User: What is the target?

Model: It is an NlpC/P60 domain-containing protein from Bacillaceae, possibly just one domain of it.

User: Here are the sequences, the binder being a 73-residue minibinder.

Target: MATAEAIKSEAVYGDGSNVPVVEVGNKWIGNSVYVFGGGRNQSDIARGRFDCSSFVHWAFNQVGVNLGPLTGTSTETLKHKGTAVSVSEMKPGDIVFFDTYKIDGHVGIYVGDGKFIGAQSSTGVAIADMTTGYWKKTFNGRVKRIIN

Starting binder: QSEEEKREEKIKKAIEIAKKIVRRLDLVGYDAFKEGMAEIRKKLGHELSKDELFYVLMTAMEKVYAEEEAARQ

Where is the site?

Model: It spans target Tyr34 and Phe36, Asp99 to Ile103, Gln120 to Ser122, and a partly helical stretch from Thr132 to Thr138. All structures and effects here are computed by comparing modelled interfaces, not measured. Substitutions are always in the binder, and each design is made from the parent, the best so far.

User: In the binder's third helix, Tyr55 touches target Ser121, while Glu62 hydrogen-bonds to target Ser121 and Ser122 and rests against Gln120, Tyr134 and Trp135. Which way does Tyr55Lys + Glu62Lys push predicted binding?

Model: Sharply downward, with no reliable pose. Lysine cannot accept hydrogen bonds as glutamate does, which may be why.

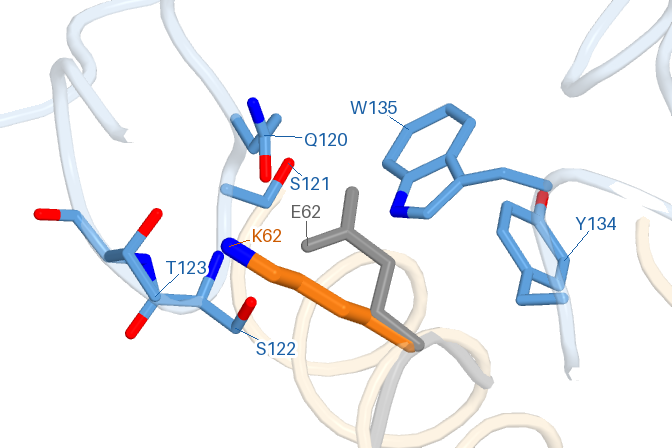
Glu62Lys overlaid on the parent's pose near target Ser121, Ser122 and Trp135, with the old side chain gray, the new orange and target residues blue. These views use one predicted model apiece and draw its polar contacts as dashes; the text counts only contacts that most of the models share.

User: Tyr30, in the second helix, meets target Tyr101 and Lys102 and makes a backbone hydrogen bond with Thr100. Met58 also touches target Tyr101. Which is predicted to bind more tightly, Tyr30Trp + Met58Leu + Glu62Ser or the parent?

Model: The parent, by far. The design finds no dependable placement, perhaps because serine is too short to reach Glu62's partners.

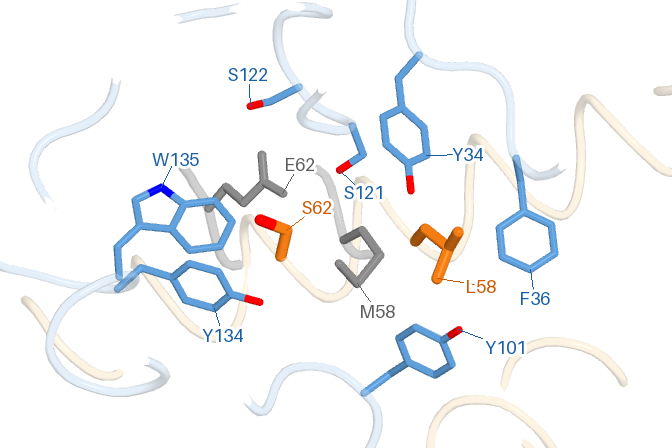
Glu62Ser and Met58Leu near target Tyr101, Ser121 and Ser122.

User: Phe33 touches target Tyr101, Tyr65 lies against target Gly133, Tyr134 and Lys137, and Glu69 hydrogen-bonds to target Thr132. Is Phe33Lys + Tyr65Ile + Glu69Asn predicted to bind less well?

Model: Yes, much less well, and its pose is uncertain. Removing aromatic rings and shortening Glu69 may weaken both ends of the interface.

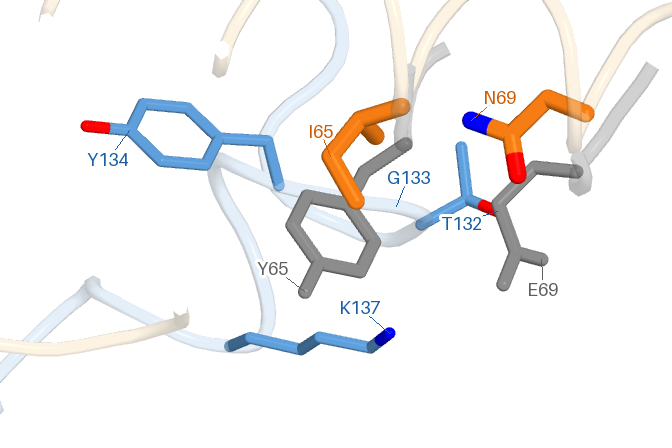
Tyr65Ile and Glu69Asn near target Thr132, Tyr134 and Lys137.

User: Tyr55Ile + Met58Gln replaces the residues touching target Ser121 and Tyr101, respectively. True or false: predicted binding suffers.

Model: False; it improves, and this becomes the parent. Ile55 reaches target Tyr34 as well as Ser121, Gln58 hydrogen-bonds to target Tyr134, and binder Thr59 gains a hydrogen bond to target Ser121. An amide may suit these hydroxyl-bearing neighbours better than methionine.

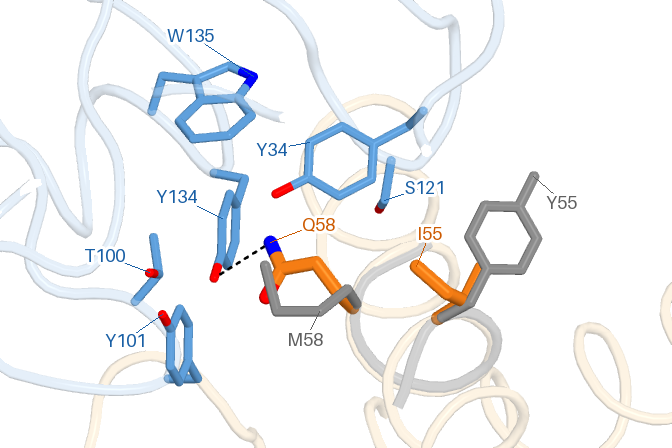
Met58Gln and Tyr55Ile near target Tyr34, Ser121 and Tyr134.

User: Gln58, Glu62 and Glu69 hydrogen-bond to target Tyr134, the serine pair and Thr132, respectively. Is Gln58Glu + Glu62Gln + Glu69Gln likely to gain or lose affinity?

Model: It is predicted to lose a great deal, leaving no trustworthy pose. Shapes hardly change, so the placement of charges and hydrogen-bond acceptors probably matters.

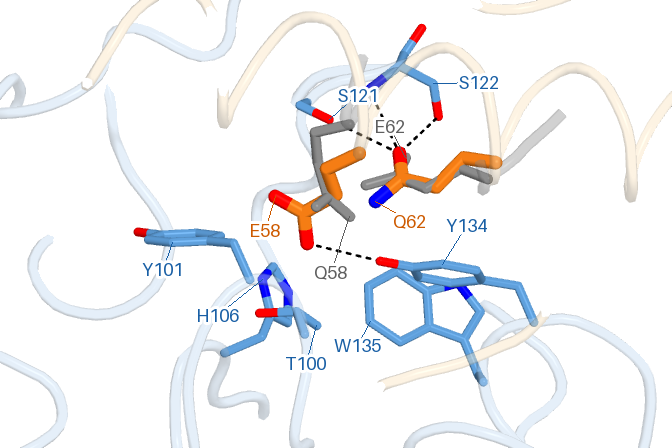
Glu62Gln and Gln58Glu near target Ser121, Ser122 and Tyr134.

User: Tyr30 still sits by target Thr100 to Lys102, and Glu62 by the serines. Would Tyr30His + Glu62Lys be a stronger or weaker candidate?

Model: Far weaker, the prediction suggests, with no settled pose. Charge reversal at 62 is again the suspect, though histidine may contribute.

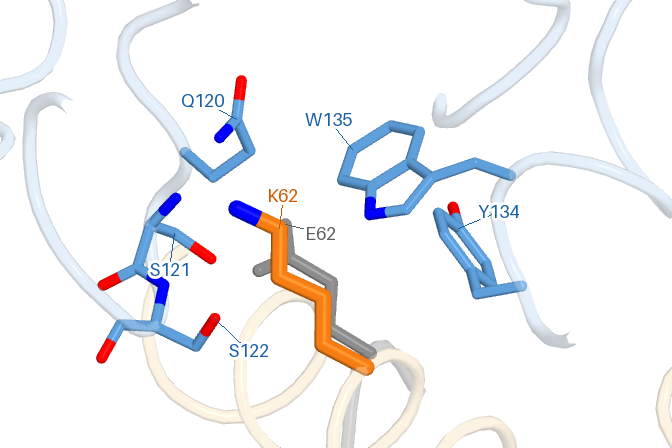
Glu62Lys overlaid on the parent's pose near target Ser121, Ser122 and Trp135.

User: Met61 touches target Tyr134, and Tyr65 spans target Gly133, Tyr134 and Lys137. Where does Met61Ile + Tyr65Thr move predicted binding?

Model: Downward. Both still touch target Tyr134, but Thr65 misses Lys137, and binder Val28 and Gln58 stop nestling against Tyr134. Threonine probably covers too little of this helix.

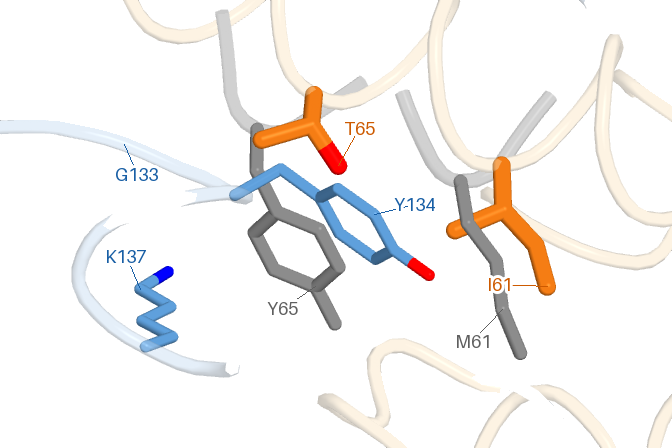
Tyr65Thr and Met61Ile near target Gly133, Tyr134 and Lys137.

User: Lys10, in the first helix, has no steady target contact, while Tyr30 and Met61 sit as before. Which is predicted to bind more tightly, Lys10Ala + Tyr30Pro + Met61Val or the parent?

Model: The new design, by a wide margin, so it becomes the parent. Pro30 keeps target Tyr101 and Lys102 despite losing the backbone bond to Thr100. Val61 keeps target Tyr134, and Ile55 gains target Phe36. Proline may stabilize the start of its helix, but no substitution can be credited alone.

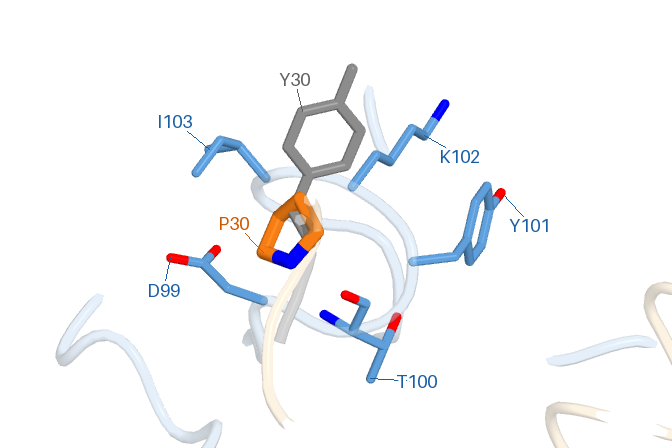
Tyr30Pro near target Thr100, Tyr101 and Lys102.

User: Asp51 touches target Phe36, Gln58 bonds to target Tyr134, and Glu62 holds the serines. Is Asp51Thr + Gln58Tyr + Glu62Asp predicted to bind less well?

Model: Yes, far less well. Thr51 loses target Phe36, and Tyr58 bonds to target His106 instead of Tyr134. Asp62 keeps the serines but seems too short to reach target Tyr134 and Trp135.

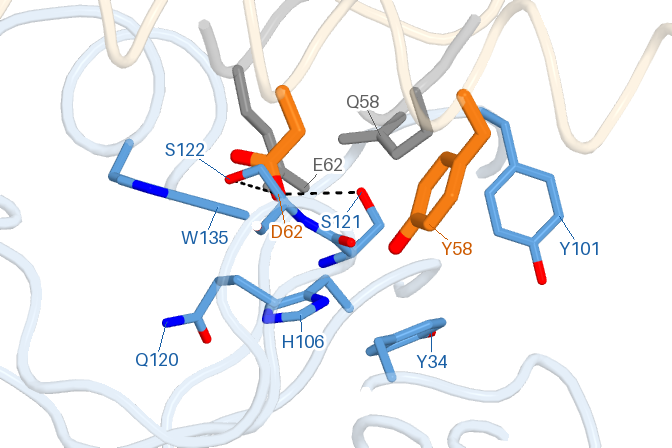
Glu62Asp and Gln58Tyr near target His106, Ser121, Ser122 and Trp135.

User: Phe54 contacts target Phe36 and Tyr101, with Gln58 and Glu62 as before. True or false: Phe54Ala + Gln58Leu + Glu62Gln lowers predicted binding.

Model: True, and greatly. Ala54 loses target Phe36, Leu58 cannot hydrogen-bond to target Tyr134, and Gln62 keeps the serines but leaves Tyr134 and Trp135. Serine bonds alone appear insufficient.

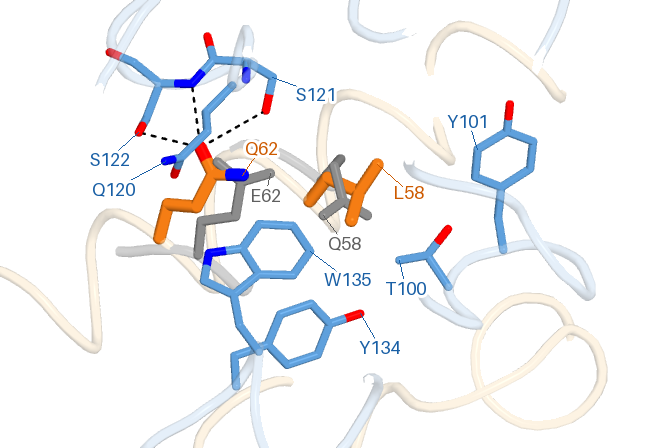
Glu62Gln and Gln58Leu near target Ser122, Tyr134 and Trp135.

User: Pro30 rests against target Tyr101 and Lys102, and Ile55 against target Tyr34 and Phe36. Is Pro30Asp + Ile55His likely to gain or lose affinity?

Model: A large loss is expected. Asp30 only grazes those partners, and His55 trades target Phe36 for Ser121. Binder Asp26 gains a salt bridge with target Lys137, but it apparently cannot offset the lost nonpolar packing.

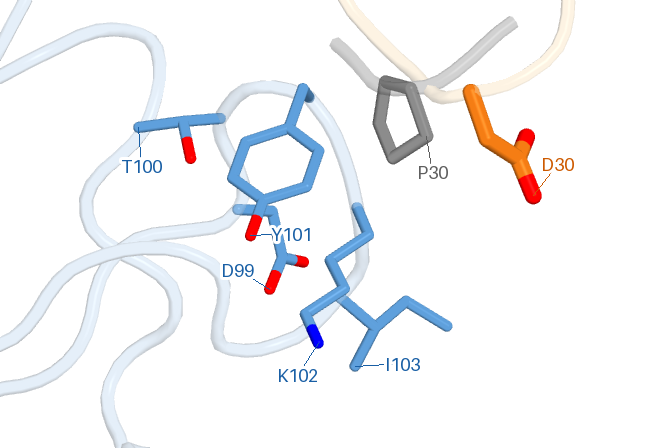
Pro30Asp near target Tyr101 and Lys102.

User: Pro30 and Phe54 both touch target Tyr101, and Glu69 bonds to target Thr132. Would Pro30Glu + Phe54Tyr + Glu69Gln be stronger or weaker?

Model: Weaker, as modelled. Tyr54 keeps target Phe36 and Tyr101, but Glu30 exchanges its packing for a backbone bond with Tyr101, and Gln69 loses its hydrogen bond. Either loss could be responsible.

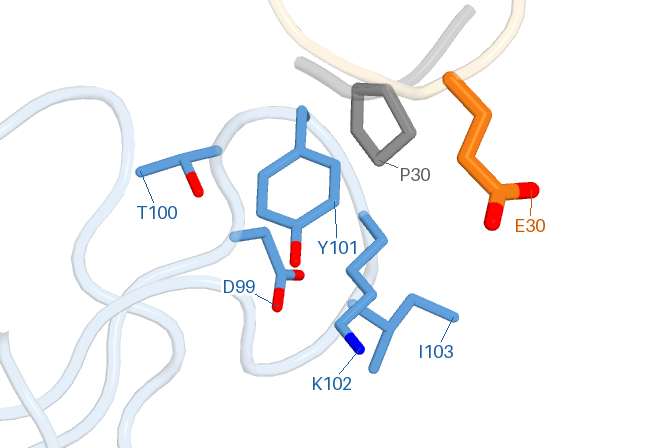
Pro30Glu near target Tyr101 and Lys102.

User: Ile11 has no steady target contact, while Asp51 and Phe54 both meet target Phe36. Which way does Ile11Val + Asp51Glu + Phe54Met push predicted binding?

Model: Upward, making this the parent. Glu51 and Met54 keep their predecessors' partners, and hydrogen bonds rearrange around target Ser121. Flexible side chains may fit Phe36 better, though the contacts do not clearly explain the gain.

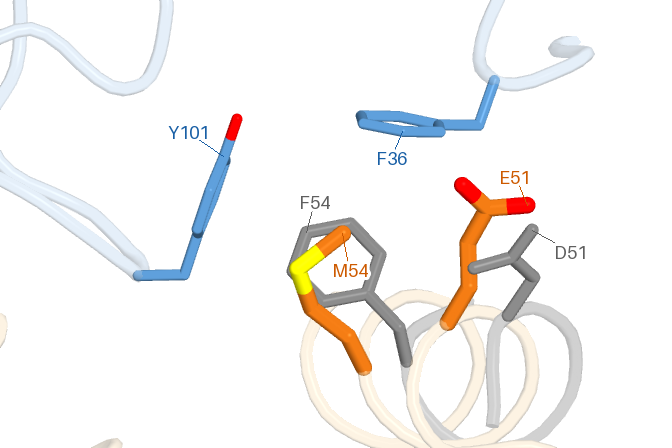
Phe54Met and Asp51Glu near target Phe36 and Tyr101.

User: Arg24 has no steady target contact, Glu51 touches target Phe36, and Val61 touches target Tyr134. Which is predicted to bind more tightly, Arg24Glu + Glu51Asn + Val61Met or the parent?

Model: The parent. Met61 still meets target Tyr134, but Asn51 lets go of Phe36, a plausible cost.

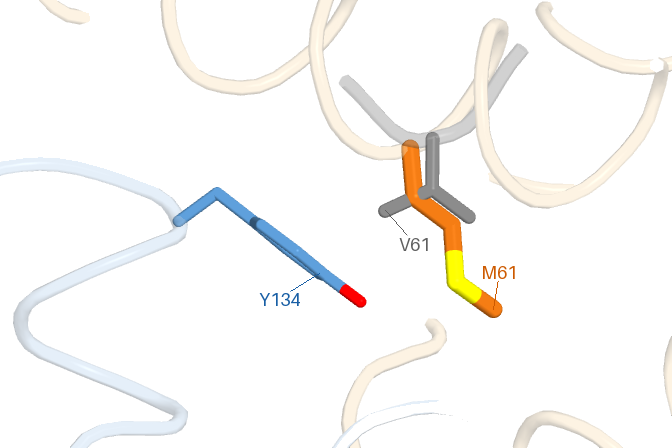
Val61Met beside target Tyr134.

User: Glu51 and Ile55 touch target Phe36, and Lys63 just brushes target Ser122. Is Glu51Asp + Ile55Tyr + Lys63Phe predicted to bind less well?

Model: Yes, less well. Phe63 settles against target Ser122, but Asp51 hardly reaches Phe36, and Tyr55 lies against target Tyr34 and Ser121 instead. Binder Met54 also loses Phe36, and Thr59 its bonds to Ser121. Uncovering Phe36 probably hurts.

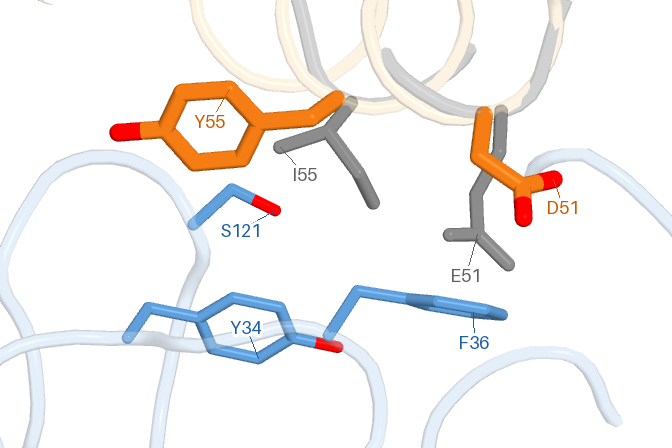
Ile55Tyr and Glu51Asp near target Tyr34, Phe36 and Ser121.

User: Phe33 touches target Tyr101, Lys63 skims target Ser122, and Glu69 bonds to target Thr132. True or false: Phe33Leu + Lys63Ser + Glu69Tyr lowers predicted binding.

Model: True, considerably. Leu33 touches target Thr100 and Tyr101, but binder Pro30 loses Tyr101. Tyr69 bonds to target Asp129 instead of Thr132, and Ser63 makes little contact. Disturbed packing around Tyr101 or the redirected bond may explain it.

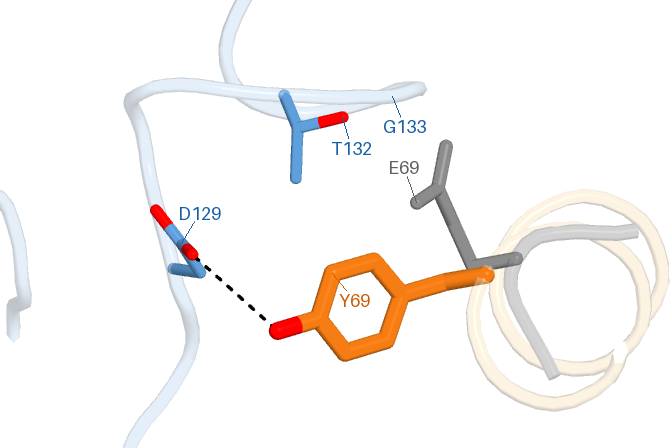
Glu69Tyr near target Asp129 and Thr132.

User: Val28, in a loop, and Tyr65 both touch target Lys137, while Glu62 holds the serines. Is Val28Ala + Glu62Arg + Tyr65Arg likely to gain or lose affinity?

Model: A heavy loss is predicted, with no credible pose. Arg62 cannot mimic a carboxylate, and Arg65 may repel target Lys137.

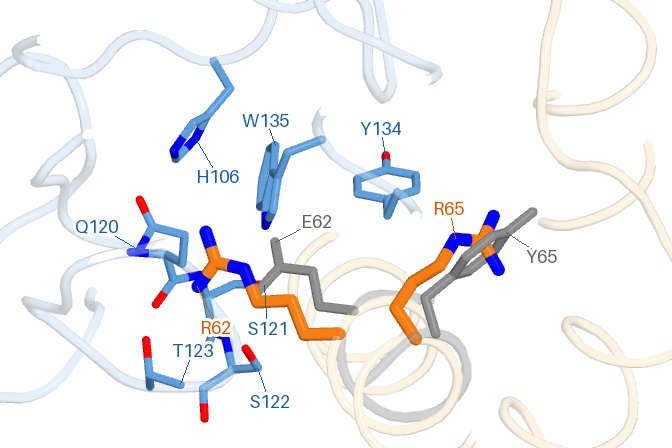
Glu62Arg and Tyr65Arg overlaid on the parent's pose near target Ser121, Ser122 and Tyr134.

User: Which design is best overall?

Model: The one carrying Lys10Ala + Ile11Val + Tyr30Pro + Asp51Glu + Phe54Met + Tyr55Ile + Met58Gln + Met61Val. It is predicted to bind far better than the start, with a confidently modelled interface.

Final binder: QSEEEKREEAVKKAIEIAKKIVRRLDLVGPDAFKEGMAEIRKKLGHELSKEELMIVLQTAVEKVYAEEEAARQ

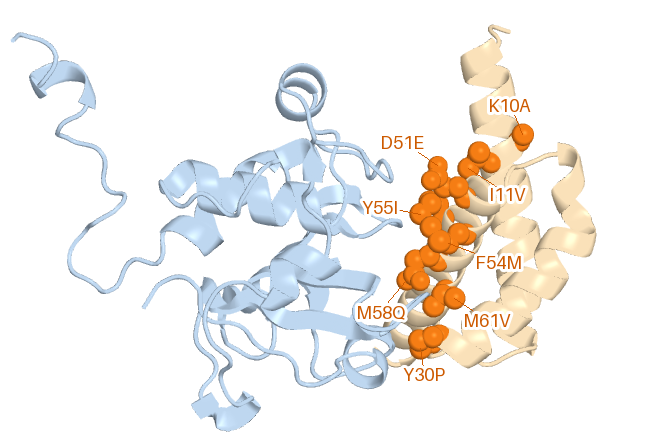
The final complex, with the target pale blue, the binder pale orange and side chains differing from the start as orange spheres.

User: What does this target want from a binder?

Model: The predictions favor a polar centre with close packing around it. Binder Glu62 bonds to target Ser121 and Ser122 while reaching Tyr134 and Trp135, and every design replacing it fares far worse. Beside it, Gln58 bonds to target Tyr134 and Thr59 to Ser121.

On one side, they favor compact Pro30 and aromatic Phe33 against target Tyr101, with long Glu51 and nonpolar Met54 and Ile55 covering target Phe36. On the other, they favor small Val61 against target Tyr134, Tyr65's ring across Tyr134 and Lys137, Val28 by Lys137, and Glu69's carboxylate at Thr132.

They disfavor positive, neutral or shorter residues at 62, acids at 30, losing the rings at 33 or 65, and uncovering target Phe36. Because substitutions always come in groups, each preference remains an inference.